# Fitting a nanobody to Leptospira hypoxanthine phosphoribosyltransferase

This site on Leptospira hypoxanthine phosphoribosyltransferase poses a problem of mixed chemistry. A helix, a strand and neighbouring loops set greasy side chains among charged ones and exposed backbone. A binder has to cover the nonpolar patches while leaving the polar groups with partners as good as the water they give up.

The target sequence: MKALFSEERIHNRVDELGREISRDFLGKELILIGVLNGGFIFTADLCRSIAIPHEIDFIGASSYGDEKESSGKIEYTKFLKRSIKGKSVLIVEDIVDTGRTLEFLVNDLMKHQPLSLKIAALFWKKEKANPHLYVDYYGFEIGDEYLVGYGLDHAGMYRNLPYVASLEPDDSKDD

The starting nanobody: QVQLQESGGGLVQAGGSLRLSCAASGNIRGMAIMGWYRQAPGKEREFVAAILLGGELTYADSVKGRFTISRDNAKNTVYLQMNSLKPEDTAVYYCASIYNDYWGQGTQVTVSS

All structures and changes in binding here come from computation, not from measurement. Residues are numbered sequentially along each chain, without an antibody numbering scheme. Every edit is to the binder, and each variant is built on and compared with the template, the best design so far.

At the start, the binder's CDR2 lies against the target's helix around Asn107 and Met110, CDR3 reaches the strand around Leu117, and framework aromatics meet the loop from Gln113 to Leu115.

Variant 1. With p.Arg29Thr and p.Tyr99Arg, the model reckons this a stronger binder than the template. Tyr99 lay against target Leu117, Ile119 and Tyr134 and hydrogen-bonded to the Tyr134 backbone. Arginine keeps that bond, adds one to the Leu117 backbone and forms a salt bridge with target Asp136. Its long stem and charged tip seem well matched to a greasy patch edged with acceptors. Thr29 only brushes the target, so Arg99 is the likelier contributor, though neither is tested alone. Both edits enter the template.

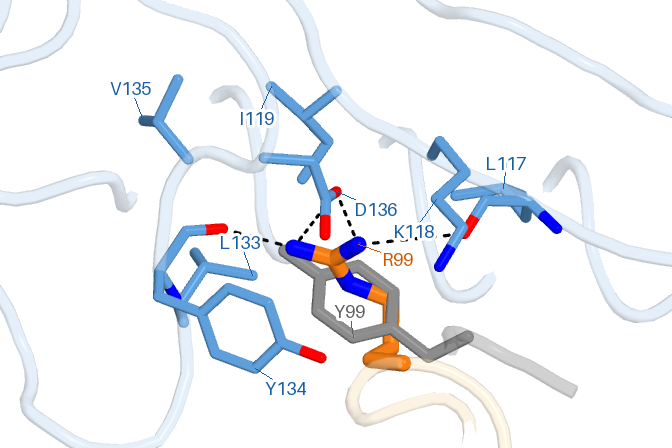
The p.Tyr99Arg edit near target Leu117, Tyr134 and Asp136, with the old side chain gray, the new one orange and target residues blue. In every panel, a dashed line is a polar contact in that particular model; a bond that most other predictions lack is treated as absent in the text.

Variant 2. The way I read the prediction, combining p.Thr29Ile, p.Glu56Lys, p.Tyr59Arg and p.Arg99Ser is a large loss for binding. The model cannot place this binder reliably, so there are no new contacts to inspect. Serine is too short to copy Arg99's reach to target Asp136, and Lys56 puts a positive charge where glutamate paired with target Lys111. Either could hurt, and the template stays.

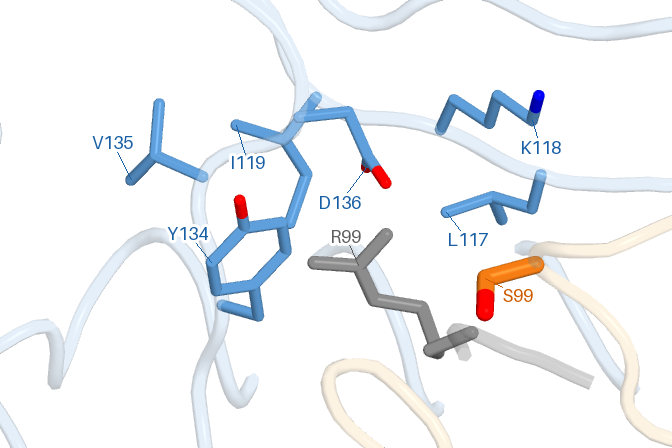
The p.Arg99Ser edit, with target Leu117, Tyr134 and Asp136.

Variant 3. The annotation for p.Leu52Val, p.Leu53Ile and p.Asp101Tyr is strongly affinity-reducing, as predicted. Val52 no longer reaches target Lys111, and Ile53 trades side-chain contact with target Val106 and Asn107 for Leu133. Tyr101 still touches target Lys118 but cannot keep aspartate's salt bridge to it. Thinner helix coverage and a lost charge pair are both plausible costs.

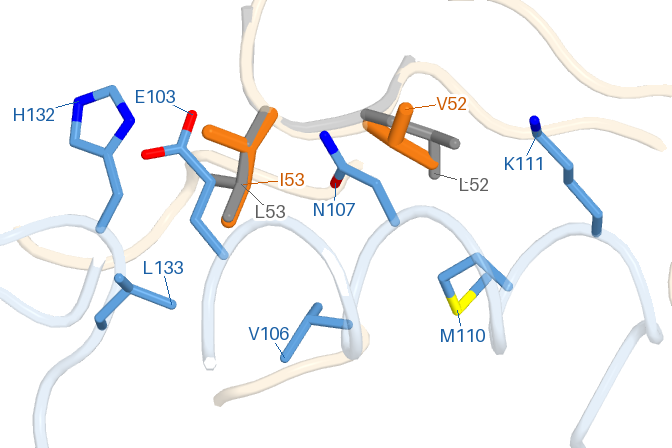
The p.Leu52Val and p.Leu53Ile edits beside target Val106, Asn107, Met110 and Lys111.

Variant 4. By the model's reckoning, p.Gly30Asn, p.Leu53Val, p.Ile98Met and p.Arg99Tyr make a far weaker binder. The returning tyrosine only grazes the target, and Arg99's backbone bonds and salt bridge disappear. Met98 gives up isoleucine's hold on target Met110, Val53 shifts toward target His132 and Leu133, and Asn30 makes only faint contact. CDR3 appears to have loosened its grip.

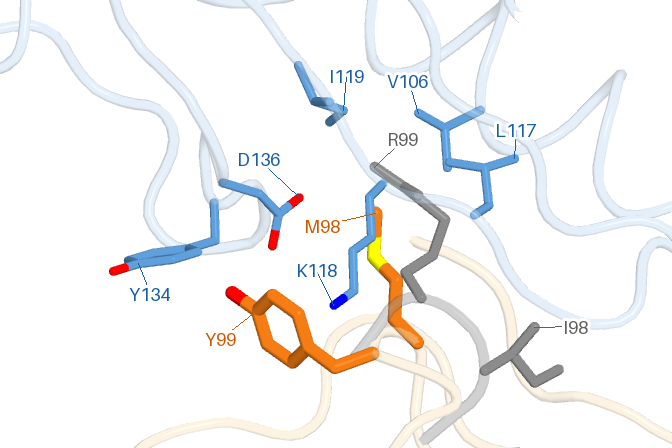
The p.Arg99Tyr and p.Ile98Met edits near target Leu117, Tyr134 and Asp136, with the old binder laid onto the new pose.

Variant 5. As I see it, p.Gly54Ser with p.Asp101Glu is a predicted loss for binding. Ser54 gains a backbone hydrogen bond to target Asn107. The longer Glu101 moves its salt bridge from target Lys118 to Lys28 and bonds to Ser116, while the binder's Arg45 leaves target Leu115. These contacts look respectable and do not readily explain the decline.

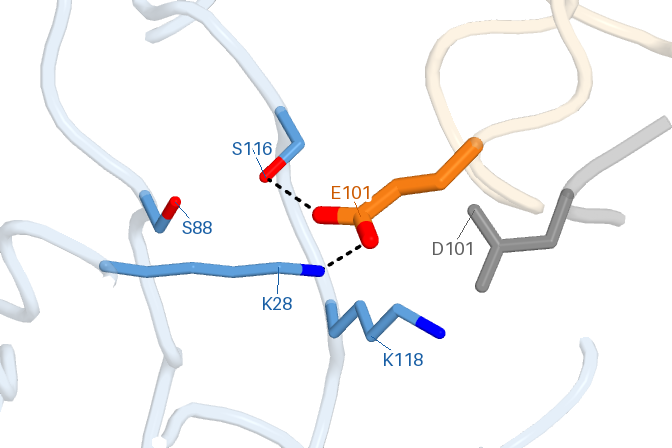
The p.Asp101Glu edit among target Lys28, Ser116 and Lys118.

Variant 6. For p.Thr29Tyr with p.Leu52Asn, the computed annotation is strongly affinity-reducing. No dependable binding position emerges. Leu52 had covered target Asn107, Met110 and Lys111, and a small polar replacement may leave that stretch of helix bare in this template. Without a structure to trust, the two edits cannot be told apart.

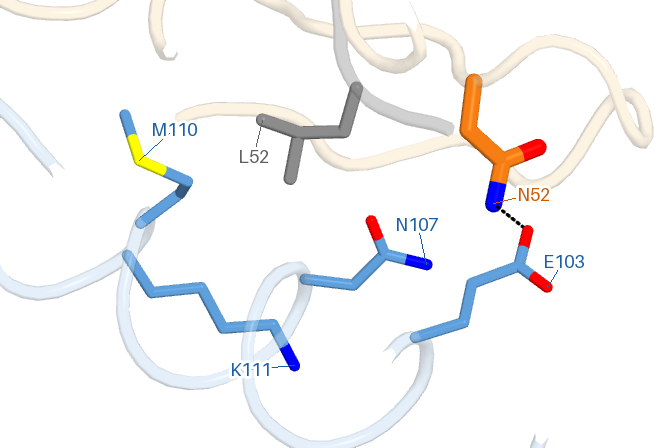
The p.Leu52Asn edit facing target Asn107, Met110 and Lys111.

Variant 7. The model rates the p.Thr58His and p.Arg99Trp variant far weaker than the template. His58 settles against target Lys111, and Trp99 finds nonpolar company in target Val106, Ile119 and Leu133. However, arginine's hydrogen bonds and salt bridge vanish, as does the binder's Tyr37 contact with target Leu115. Bulk at position 99 seems a poor substitute for those polar links.

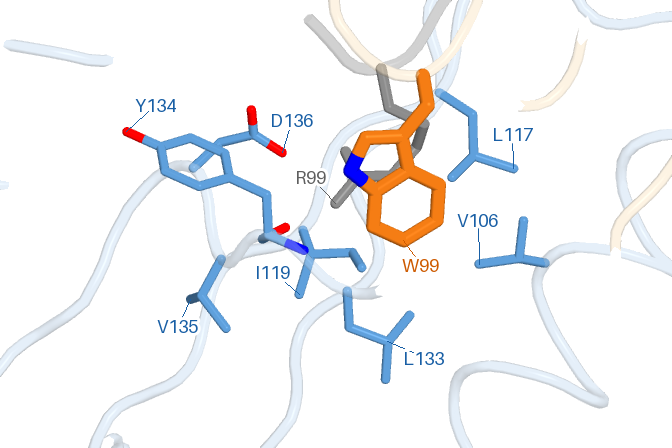
The p.Arg99Trp edit, with target Val106, Ile119, Leu133 and Asp136.

Variant 8. I read p.Ile28Arg, p.Thr29Tyr, p.Ala32Ser and p.Asn100Ser as a predicted gain for binding. Where threonine hardly reached, Tyr29 spreads along the target loop from Pro131 to Tyr134, whose rings offer a broad surface for an aromatic. Arg28 skims target Pro131, Ser32 eases off His132, and Ser100 gives up asparagine's hydrogen bonds to Tyr134. The new loop coverage may outweigh those losses, although Tyr29 was no guarantee in variant 6. All four edits carry forward.

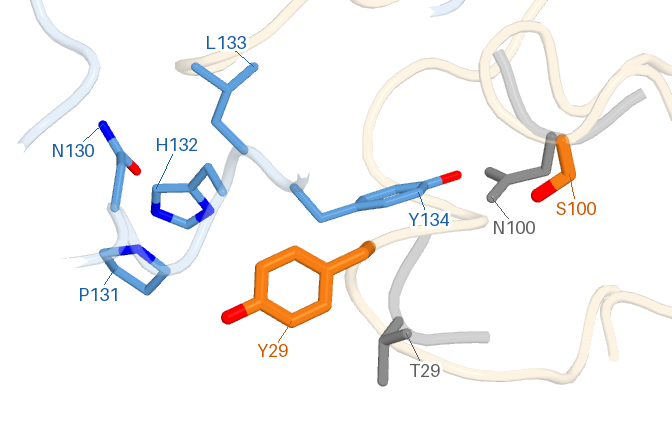
The p.Thr29Tyr and p.Asn100Ser edits by target Pro131, His132, Leu133 and Tyr134, with the old binder laid onto the new pose.

Variant 9. Together, p.Gly30Thr, p.Thr58Leu, p.Ile98Val and p.Arg99Leu are annotated as affinity-reducing in the model. Leu58 improves contact with target Met110 and Lys111, while Thr30 finds no steady partner. Val98 loses target Ser116 and the backbone pairing with Leu117. Leu99 keeps only nonpolar contact with Leu117, so the CDR3 losses probably exceed the gain at the helix.

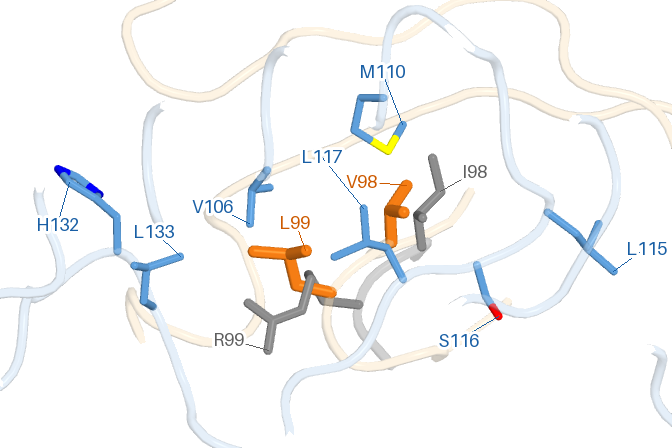
The p.Arg99Leu and p.Ile98Val edits near target Met110, Ser116 and Leu117.

Variant 10. By the model's estimate, p.Leu52Trp with p.Arg99Leu gives a much weaker binder. Its placement is too uncertain to read. Leucine again removes the charged tip that met target Asp136, and tryptophan may crowd the helix at target Asn107 and Met110, though that is conjecture.

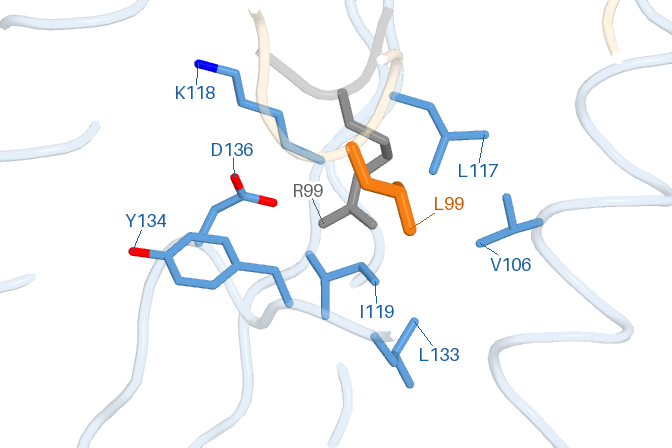
The p.Arg99Leu edit, with target Leu117, Ile119, Tyr134 and Asp136.

Variant 11. To my eye, p.Leu53Ile with p.Ile98Ala is a non-event for predicted binding. Ile53 loses target Val106 but keeps Glu103, His132 and the backbone bond to Asn107. Ala98 loses target Ser116 yet still touches Met110 and pairs with the Leu117 backbone. Valine and methionine both lacked that pairing, hinting that it matters more than side-chain size here. The template is unchanged.

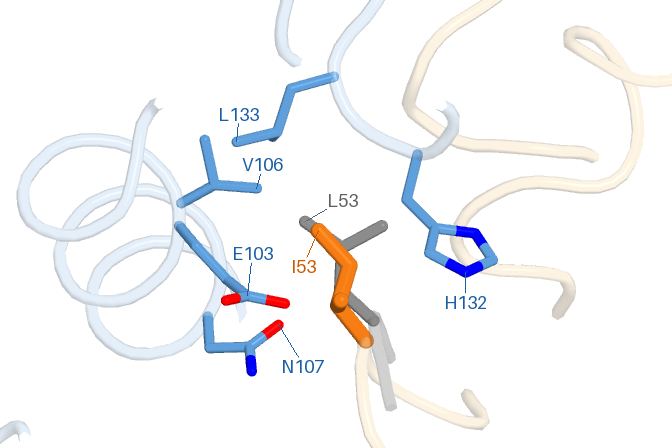
The p.Leu53Ile edit near target Glu103, Val106, Asn107 and His132.

Variant 12. The predicted annotation for p.Ser32Tyr, p.Leu52Lys, p.Leu53Gln and p.Ile98Val is strongly affinity-reducing. The model settles on no trustworthy complex. Both leucines that lay on the target's helix turn polar, one bringing a positive charge near target Lys111, and a large ring replaces the serine by target His132. Any of these might be responsible.

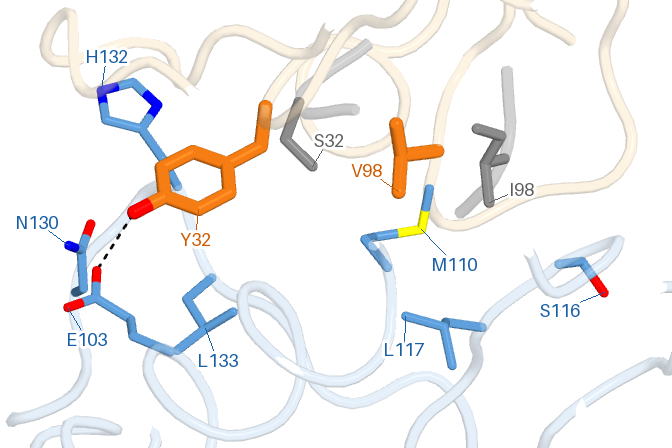
The p.Ile98Val and p.Ser32Tyr edits, with target Met110, Leu117 and His132.

Variant 13. The model judges that p.Gly30Ser, p.Leu52Asn and p.Thr58Trp make a stronger binder than the template. Thr58 scarcely met the helix, whereas Trp58 lies across target Asn107, Met110 and Lys111. Asn52 swaps leucine's nonpolar contact for a hydrogen bond to Asn107. Ser30 has no steady partner, Tyr29 gains a bond to the target's Pro131 backbone, and Leu53 withdraws from the helix. Asn52 also appeared in variant 6, so its value may depend on tryptophan taking over the covering job. All three edits join the template.

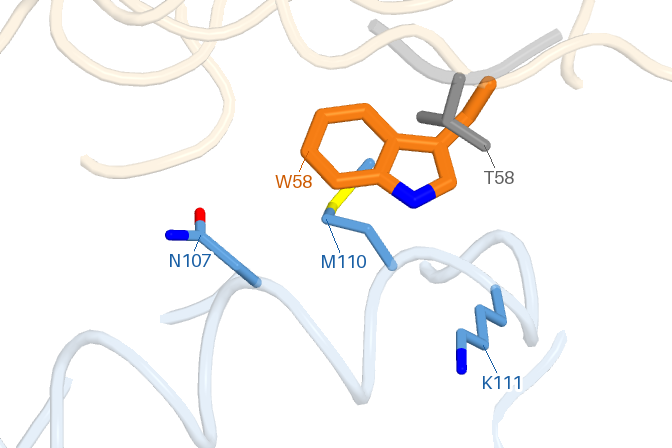
The p.Thr58Trp edit against target Asn107, Met110 and Lys111.

Variant 14. My reading is that p.Arg99Pro with p.Ser100His is a loss for modelled binding. Pro99 nestles among target Val106, Leu117, Ile119 and Leu133, while His100 takes over hydrogen bonding to Leu117, Tyr134 and Asp136. The salt bridge goes, however, and the binder's Arg28 and Tyr29 lose their bonds to target Pro131. The division of labour apparently makes up for only part of what arginine did.

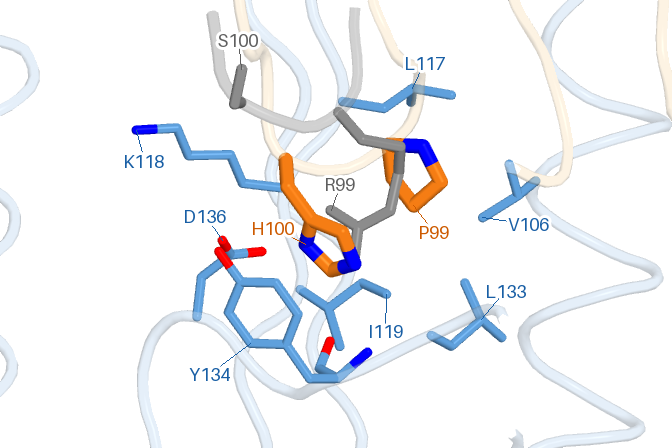
The p.Arg99Pro and p.Ser100His edits around target Leu117, Tyr134 and Asp136.

Variant 15. In the model, p.Ile33Ala, p.Tyr59Phe, p.Arg99Met and p.Asp101His earn a strongly affinity-reducing annotation. No credible docked arrangement appears. The edits remove the charges that paired with target Asp136 and Lys28 and shrink a side chain resting on target Met110, so several supports may be failing at once.

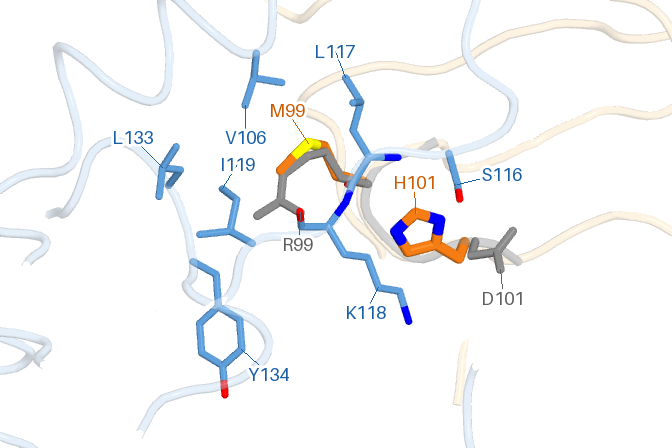
The p.Arg99Met and p.Asp101His edits near target Ser116, Leu117 and Lys118, with the variant laid onto the earlier design's pose.

Variant 16. By the model's reckoning, p.Tyr29Arg, p.Trp58Asn and p.Ser100Asn yield a far weaker binder. Arg29 keeps contact with target Pro131 and Tyr134 but loses His132, Leu133 and the backbone bond. Asn58 touches only target Lys111. New contacts from Asn100 to target Leu115 and Ser116, and from Asn52 to the helix, seem unable to replace the broad aromatic surfaces.

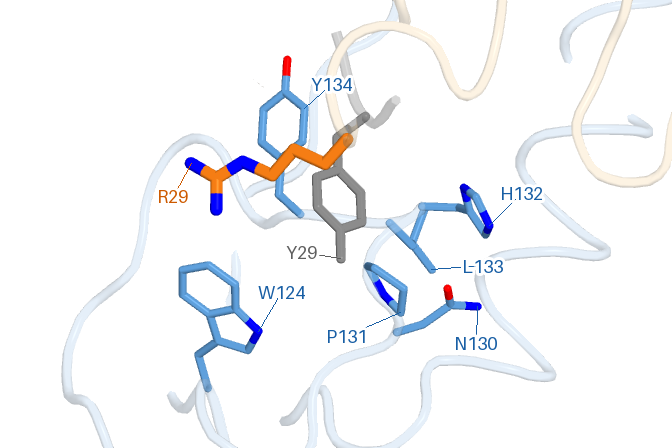
The p.Tyr29Arg edit beside target Pro131, His132, Leu133 and Tyr134.

The best design overall is variant 13, which has a confidently modelled interface and is predicted to bind far better than the starting nanobody. It carries p.Ile28Arg, p.Arg29Tyr, p.Gly30Ser, p.Ala32Ser, p.Leu52Asn, p.Thr58Trp, p.Tyr99Arg and p.Asn100Ser.

Its sequence: QVQLQESGGGLVQAGGSLRLSCAASGNRYSMSIMGWYRQAPGKEREFVAAINLGGELWYADSVKGRFTISRDNAKNTVYLQMNSLKPEDTAVYYCASIRSDYWGQGTQVTVSS

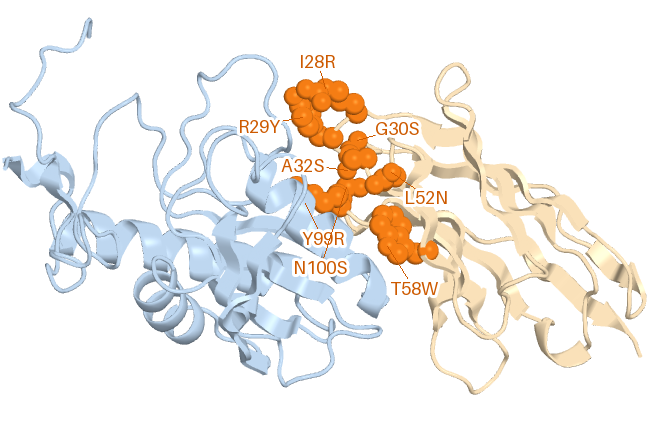
The final complex, with the target pale blue, the binder pale orange and side chains that differ from the start shown as orange spheres.

So what does this target want? Edits always came in groups, so each preference is an inference. The predictions most consistently favor arginine at binder position 99, bonding to the backbone of target Leu117 and Tyr134 and pairing with Asp136. They also favor broad aromatics on either side: Tyr29 along the target loop from Pro131 to Tyr134, and Trp58 over the helix at Asn107, Met110 and Lys111, with Asn52 as its hydrogen-bonding companion.

Position 98 can be isoleucine or alanine, apparently provided its backbone still pairs with target Leu117. Position 101 does best as aspartate near target Lys28 and Lys118. The binder's Ile33 rests on target Met110, and its unedited framework residues Tyr37, Phe47 and Trp103 hold the loop from Gln113 to Leu115.

The predictions argue against trading Arg99 for a neutral side chain of any size tried, replacing both aromatics with polar residues, or giving up Leu52 without something else to cover the helix.